# Antibody side chains against a phosphopantetheine-binding protein

A helical methionine, flanked by acidic residues and met by both antibody chains, marks this site on a phosphopantetheine-binding protein from Actinomycetes. All structures and binding effects here are computed estimates, still to be confirmed by experiment.

Target: MTNTEAALTQAHTRVVGTLSEMIRRDVGALSADKRIVDDLGLDSTSILELLMKLEDEFGVEFDPDTFEPRHFETIGTLTEYVAGQAEEQD

Starting antibody Fv: VH: QVQLQQWGAGLLKPSETLSLTCAVYGGAFDRSLLSWIRQPPGKGLEWIGEIDSSGSTNYNPSLKSRVTMSVDTSKNQFSLKVSSVTAADTAVYFCARISRFFRLMHVWGKGTTVTVSS VL: QSVLTQPPSASGTPGQRVSISCSGSSSNIGSNSVWWYQQLPGTAPKLLIFQNDKRPSGVPDRFSGSKSGTSASLAISGLRSEDEADYYCAARDSSLNTYVFGTGTKVTVL

The predicted pose of the binder on its target:
């Protein structure tokens, strides 16, 4: 497993763990292709709560000016966004 | 997920220095922003100050002269010291993690009771 | 200045609505979001409301928050015995660069 692949795998595990606790779903049901709104049913308040919890998990500060709708499309796209933010802010 | 575990000496004599520690588990320590808050018996919450993982501090002006916060990055720990304690410093002391984006304390330690004898 | 004002107590019977006011200034509530904590006896405060009116997951929808000007309010509808606790509002104070808490309100279920 490459270093970049390992980093994304770790980020995925942390994102899924955070989601699992927040919405009380088994981690095995939270694959990268799951849609955050359509499949998991998160509304705008829940997405804000998710960002607060991911801020804790990754030690990042999210910038609302860099958010785009595609970043919250799936668990996979969210994972890539968060991992990229964590790397950029180091 | 992210959790805070705190500890320290619970019984002090007047003029001693209060010393408490708070460790970050289950989440990132880097870029952490952490507050200390105290609650005297039967009273409300008082913010003591905040510290980040680089060691930068911001103290409540009313306590600033007696308060020192520090960080040990090798252990993922934050510390609080309050010098020259009196009975008025008897309280439950909490550490809490601040969300930088929302500017709020959302993850709290369980508290450490500190009693300053008469 | 370094504290937000709340009534010291509020009470109701099961099923009633209880409201808790929180009064501040332009430098805290007037300029910043309000959040609320529930503190059960012998425990740490638990986040109940953030960004004035938003509930974290696990907080029942009978809790609601609002903000107007330099004041905020927490309402508990359908009051239950498990709601008996201390409630604190909180906000950042921009002029002092501090965090301020409300004086606290003890809610009693009769």
């Amino acid at each position: 497993m490459t270093n970049t692949e390992a980093a994304l795998t770790q980020a995925h595990t942390r994102v899924v763990g955070t989601l699992s606790e927040m919405i009380r779903r088994d981690v095995g049901a939270l694959s990268a292709d799951k849609r955050i709104v359509d499949d998991l049913g998160l509304d705008s308040t829940s997405i804000l709560e998710l960002l607060m919890k991911l801020e804790d998990e990754f030690g990042v500060e999210f910038d609302p000016d860099t958010f785009e709708p595609r970043h919250f499309e799936t668990i996979g796209t969210l994972t890539e966004y968060v991992a990229g933010q964590a790397e950029e802010q180091d | 997920q992210v959790q805070l575990q705190q500890w320290g000496a619970g019984l002090l004599k007047p003029s001693e220095t209060l010393s408490l520690t708070c460790a970050v588990y289950g989440g990132a320590f880097d870029r952490s922003l952490l507050s200390w808050i105290r609650q005297p018996p039967g009273k409300g919450l008082e913010w003591i100050g905040e510290i980040d993982s680089s060691g930068s501090t911001n103290y409540n002006p009313s306590l600033k002269s007696r308060v020192t916060m520090s960080v040990d990055t090798s252990k993922n720990q934050f510390s609080l010291k309050v010098s020259s304690v009196t009975a008025a410093d008897t309280a439950v002391y909490f550490c809490a993690r601040i969300s930088r984006f929302f500017r709020l304390m959302h993850v709290w330690g369980k508290g450490t009771t500190v009693t300053v004898s008469s | 200045q370094s504290v937000l004002t709340q009534p010291p107590s509020a009470s109701g019977t099961p099923g009633q609505r209880v409201s808790i006011s929180c009064s501040g200034s332009s430098s805290n509530i007037g300029s910043n979001s309000v959040w609320w904590y529930q503190q059960l006896p012998g425990t740490a405060p638990k986040l109940l409301i953030f960004q004035n009116d938003k509930r974290p997951s696990g907080v029942p929808d009978r809790f609601s928050g609002s903000k107007s000007g330099t004041s905020a309010s927490l309402a508990i509808s359908g009051l239950r015995s498990e709601d008996e606790a201390d409630y604190y509002c909180a906000a950042r104070d921009s002029s002092l660069n501090t965090y301020v808490f409300g004086t606290g309100t003890k809610v009693t279920v009769l």

Numbering runs sequentially along each chain. Antibody residues are labelled heavy or light, and the rest belong to the target. Each design is compared with the reference, the best design so far.

## The CDR-H3 loop and neighbouring contacts

What does heavy p.Arg97Lys do at the base of CDR-H3?

Result: It ranks far better and becomes the reference. Lysine keeps the salt bridge to Asp56 but gives up arginine's packing and hydrogen bond to that residue's backbone. Heavy Phe101 gains contact with Phe62 and light Phe50 with Thr45, while heavy Ala28 loses its backbone bond to Glu57. The slimmer cation may let the interface settle differently.

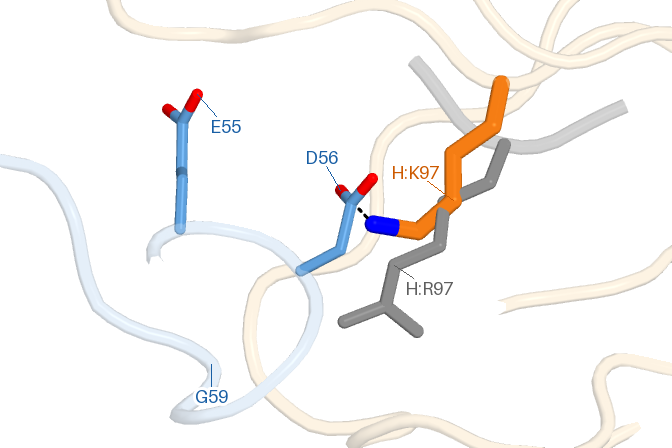
Heavy p.Arg97Lys near Glu55, Asp56 and Gly59, with the old side chain gray, the new one orange and target residues blue. Each close-up shows one of several predicted models, with close polar atoms joined by dashes; a bond that most other predictions lack is treated as absent in the text.

How does heavy p.Lys97Arg/light p.Pro56Asn fare?

Result: It scores far below the reference. No reliable pose emerges. Restoring arginine could explain the drop, so the effect of replacing the CDR-L2 proline, which only grazes Glu49, is unclear.

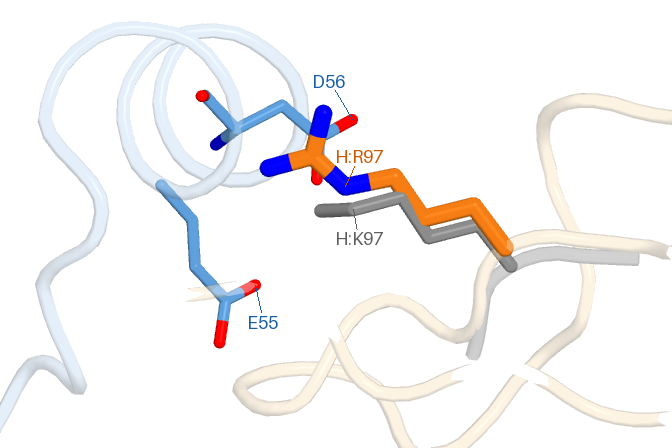
Heavy p.Lys97Arg overlaid on the earlier pose, beside Glu55 and Asp56.

What follows from heavy p.Ser99Ile?

Result: Predicted binding is far weaker. Serine touches Met52 and hydrogen-bonds to Glu55. Isoleucine lacks the hydroxyl and may crowd the helix, though its placement is uncertain.

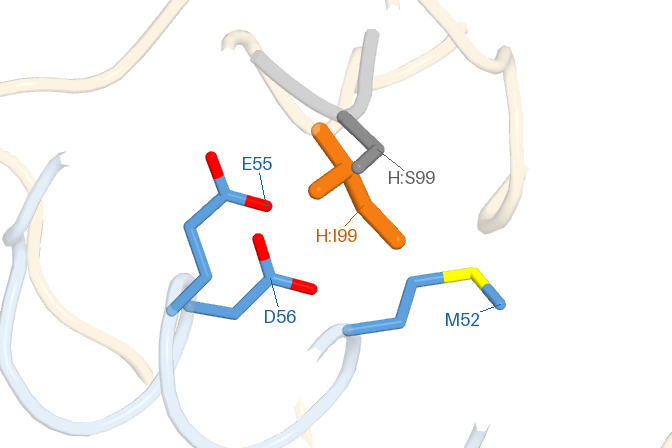
Heavy p.Ser99Ile overlaid on the earlier pose, near Met52, Glu55 and Asp56.

Where does heavy p.His106Asn rank?

Result: It ranks worse. Both side chains lie against Met52 and hydrogen-bond to Asp56, so the contacts do not explain the difference.

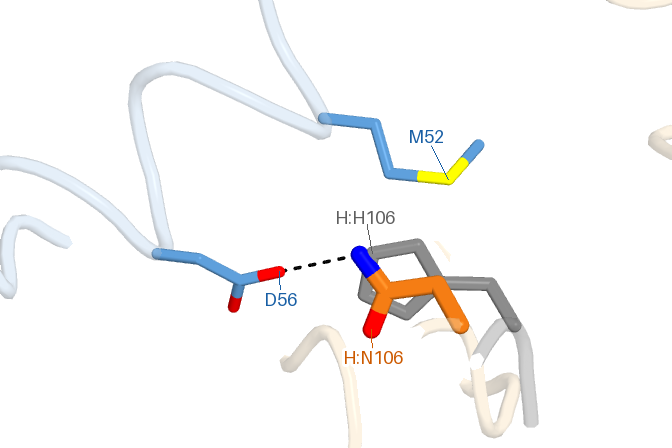
Heavy p.His106Asn beside Met52 and Asp56.

What about heavy p.Arg100Asn/light p.Lys54Ala?

Result: The pair is predicted to be deleterious. Heavy Asn100 retains the backbone bond to Glu55 and contact with Glu61, but lacks a positive charge. In CDR-L2, light Ala54 reaches Thr45 but no longer Leu48, and nearby light Phe50 loses Met52. Either swap could be responsible.

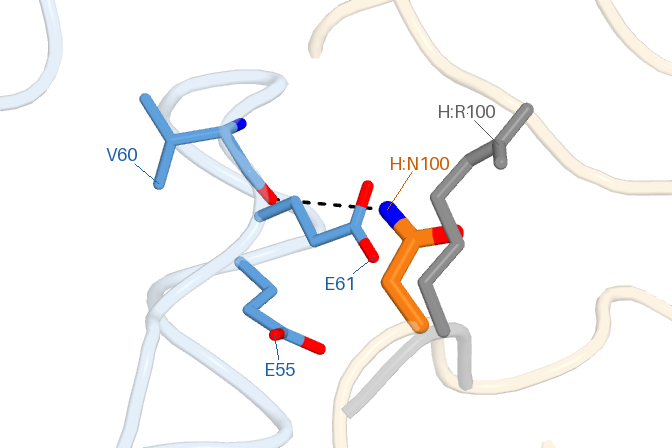
Heavy p.Arg100Asn near Glu55, Val60 and Glu61.

How does heavy p.Lys97Arg/p.His106Asp compare?

Result: It ranks far worse. Both swaps replace partners of Asp56, and the complex has no dependable pose. The new aspartate might repel Asp56, but arginine is already unfavorable by itself.

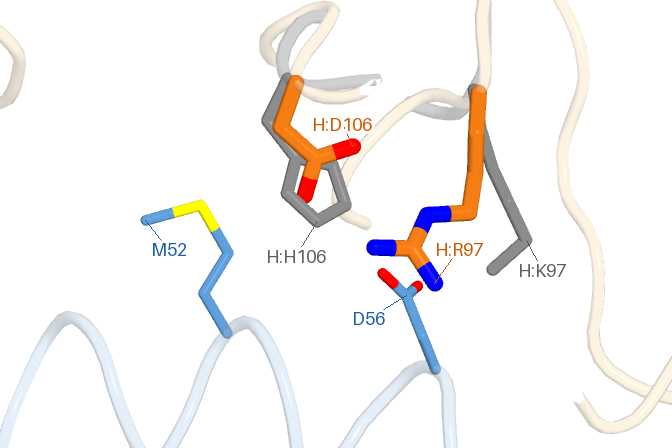
Heavy p.Lys97Arg/p.His106Asp overlaid on the earlier pose, near Met52 and Asp56.

## The light-chain flank and the heavy loops

What happens with light p.Phe50Arg, in the framework?

Result: It is predicted to destabilize the complex greatly. The phenyl ring covers Thr45, Leu48, Glu49 and Met52. Arginine cannot be placed with confidence, and its charge probably suits this largely nonpolar patch poorly.

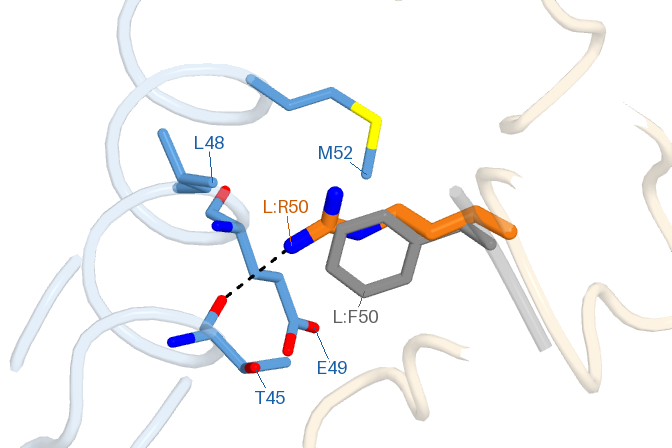
Light p.Phe50Arg among Thr45, Leu48, Glu49 and Met52.

What is the effect of heavy p.Gly27Arg/p.Arg100Tyr?

Result: The design scores below the reference. In CDR-H1, glycine only brushes Asp56, whereas arginine meets Phe58 and forms a salt bridge with Asp90, but approaches the like-charged Arg14. Neighbouring loop contacts also shift. Heavy Tyr100 keeps the Glu55 and Glu61 contacts. Repulsion, or the charge lost from CDR-H3, may outweigh the new bridge.

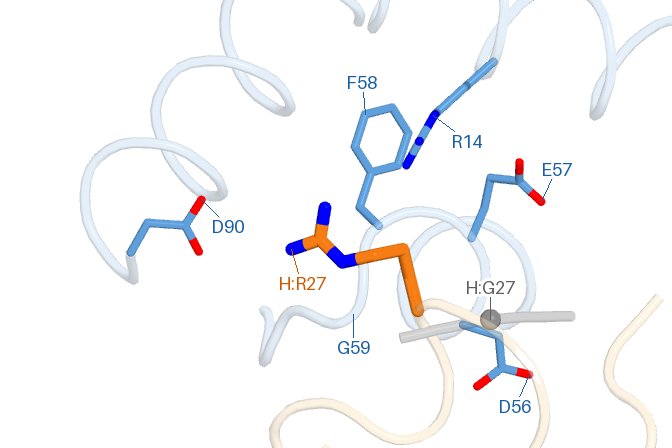
Heavy p.Gly27Arg near Arg14, Phe58 and Asp90, with the old binder overlaid on the new pose.

How does heavy p.Lys97His perform?

Result: Predicted binding is much weaker. The pose is unresolved, but histidine, shorter and mostly neutral, is unlikely to reproduce lysine's salt bridge to Asp56.

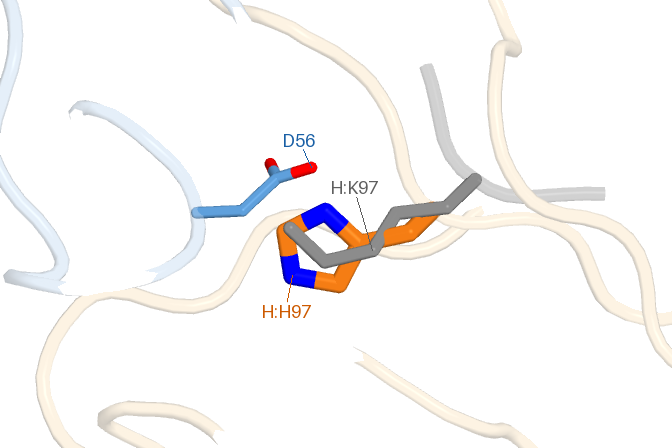
Heavy p.Lys97His beside Asp56.

What does light p.Gln51Phe do in CDR-L2?

Result: It ranks worse. Glutamine skims Leu48, while phenylalanine finds no lasting contact and light Lys54 loses its hold on Leu48. The ring may disturb its neighbours without adding packing of its own.

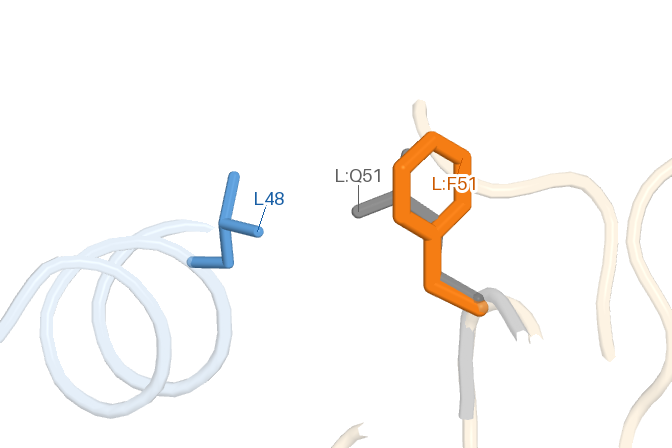
Light p.Gln51Phe near Leu48.

And light p.Phe50Lys/p.Gln51Lys?

Result: This pair scores far below the reference. No trustworthy pose is found. Losing the aromatic cover and placing charges near Leu48 are plausible costs, though the swaps cannot be judged separately.

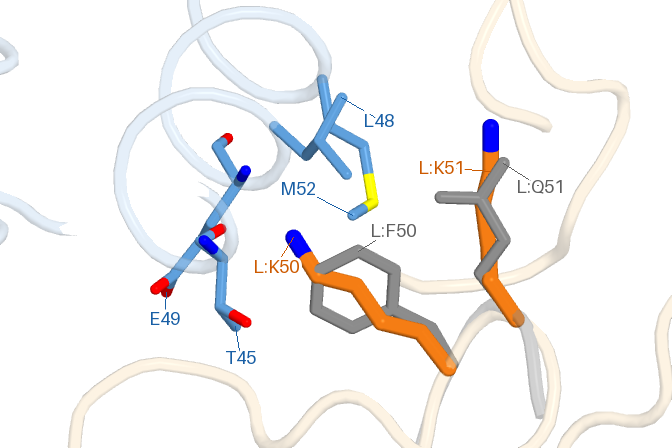
Light p.Phe50Lys/p.Gln51Lys overlaid on the earlier pose, near Thr45, Leu48, Glu49 and Met52.

## CDR-H1 and CDR-H3 around the helix end

What comes of heavy p.Ala28Val/p.Arg100Thr?

Result: It is predicted to be strongly deleterious. Valine keeps alanine's backbone bond to Asp56 and contact with Phe58, and adds Gly59. Threonine hydrogen-bonds to Glu55, but the backbone bond to that residue and the packing against Glu61 disappear. These losses may outweigh the gains, which include a hydrogen bond from heavy Gln1 to Glu21, although neither swap is tested alone.

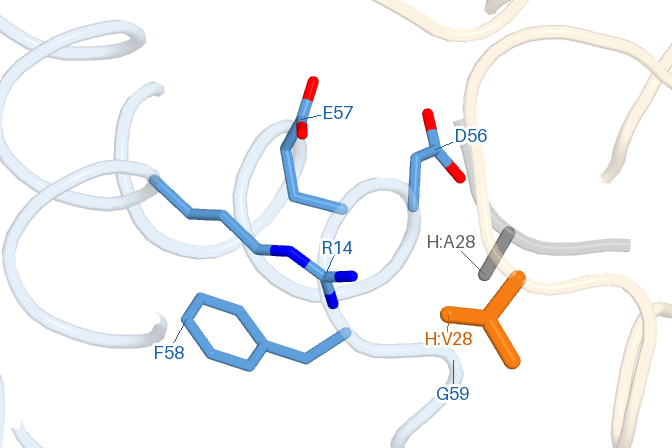
Heavy p.Ala28Val near Asp56, Phe58 and Gly59.

How does heavy p.His106Tyr fare?

Result: It ranks far worse. Tyrosine rests against Met52 and Asp56 without histidine's hydrogen bond, and light Phe50 loses contact with Met52. The larger ring probably fits this junction between the chains poorly.

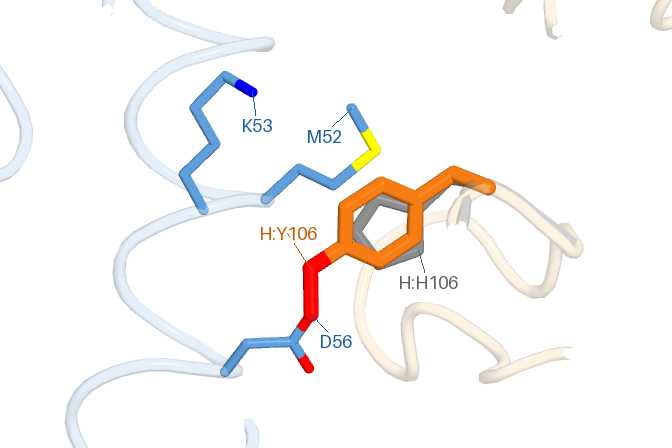
Heavy p.His106Tyr beside Met52, Lys53 and Asp56.

What does heavy p.Ser99Gly change?

Result: Predicted binding becomes far weaker. The binding geometry is uncertain. Glycine may loosen the loop and, like isoleucine, has no hydroxyl for Glu55, suggesting that serine's hydrogen bond matters.

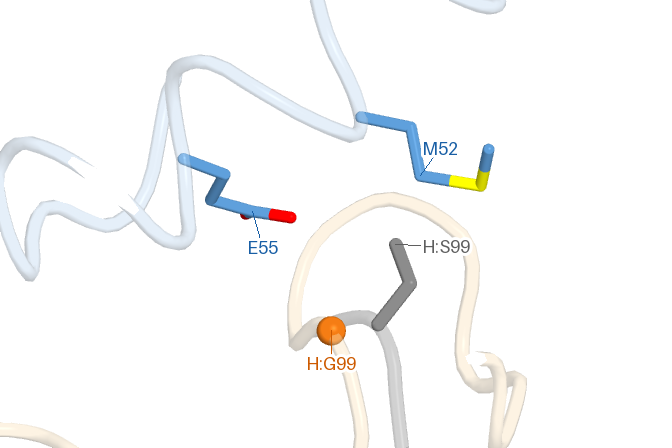
Heavy p.Ser99Gly overlaid on the earlier pose, beside Met52 and Glu55.

Where does heavy p.Asp30Arg, in CDR-H1, rank?

Result: It scores above the reference and replaces it. Aspartate hardly reaches Gly59. Arginine packs there, hydrogen-bonds to the backbones of Phe58, Gly59 and Ala86, and forms a salt bridge with Asp90, although heavy Arg31 loses its bond to Gly59. A positive charge appears to suit the target's acidic end.

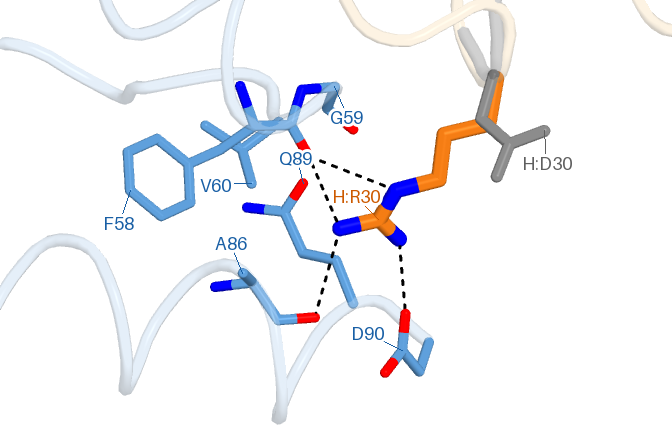
Heavy p.Asp30Arg near Phe58, Gly59, Ala86 and Asp90.

What happens with heavy p.Arg30Lys/p.Phe101Leu?

Result: The pair is predicted to be beneficial and is carried forward. Lysine keeps only the Asp90 salt bridge, while heavy Arg31 regains its bond to the Gly59 backbone and also pairs with Asp90. In CDR-H3, leucine retains Leu51, Pro64 and the backbone bond to Glu55, but releases Phe62 and Phe67. Packing against Glu21 and Val60 is lost elsewhere. Better charge pairing or an easier leucine fit could explain the gain, and neither swap can take sole credit.

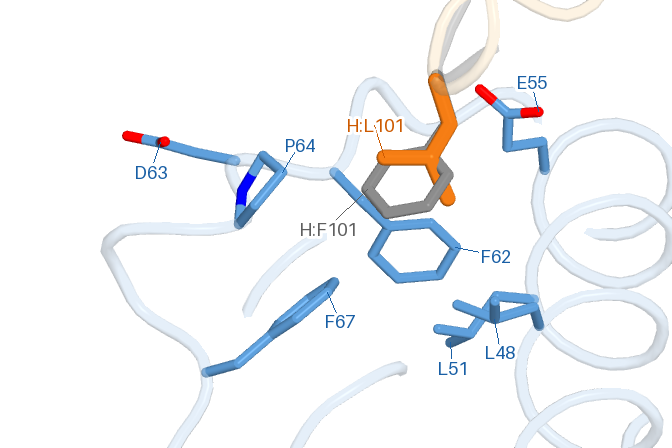
Heavy p.Phe101Leu near Leu51, Glu55, Phe62, Pro64 and Phe67.

## The whole interface

The best design overall carries heavy p.Asp30Lys/p.Arg97Lys/p.Phe101Leu. It ranks far better than the start, and its interface is predicted with confidence.

Final Fv: VH: QVQLQQWGAGLLKPSETLSLTCAVYGGAFKRSLLSWIRQPPGKGLEWIGEIDSSGSTNYNPSLKSRVTMSVDTSKNQFSLKVSSVTAADTAVYFCAKISRLFRLMHVWGKGTTVTVSS VL: QSVLTQPPSASGTPGQRVSISCSGSSSNIGSNSVWWYQQLPGTAPKLLIFQNDKRPSGVPDRFSGSKSGTSASLAISGLRSEDEADYYCAARDSSLNTYVFGTGTKVTVL

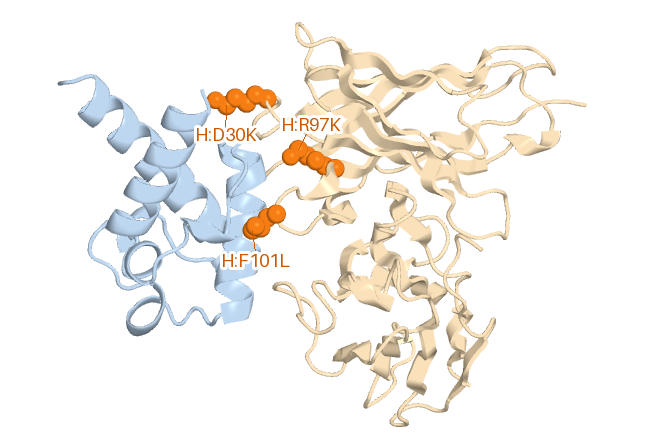
The final complex, with the target pale blue, the binder pale orange and side chains that differ from the start as orange spheres.

The predictions favor closely fitted polar partners for the acidic helix: heavy Lys97 and heavy His106 at Asp56, and heavy Ser99 at Glu55. They also favor a cation at heavy position 30, alongside heavy Arg31, facing Asp90. Heavy Arg100, which pairs with Glu61 in the final model, seems worth keeping, though it is only ever swapped in combination.

Nonpolar side chains cover the adjoining surface: light Phe50 and heavy Phe102 around Leu48 and Met52, and heavy Leu101 against Leu51 and Pro64.

The predictions disfavor arginine or histidine at heavy position 97, losing the hydroxyl at heavy 99, asparagine or tyrosine at heavy 106, a positive charge at light 50 and phenylalanine at light 51. On this target, suitable size and charge appear to matter more than extra contacts.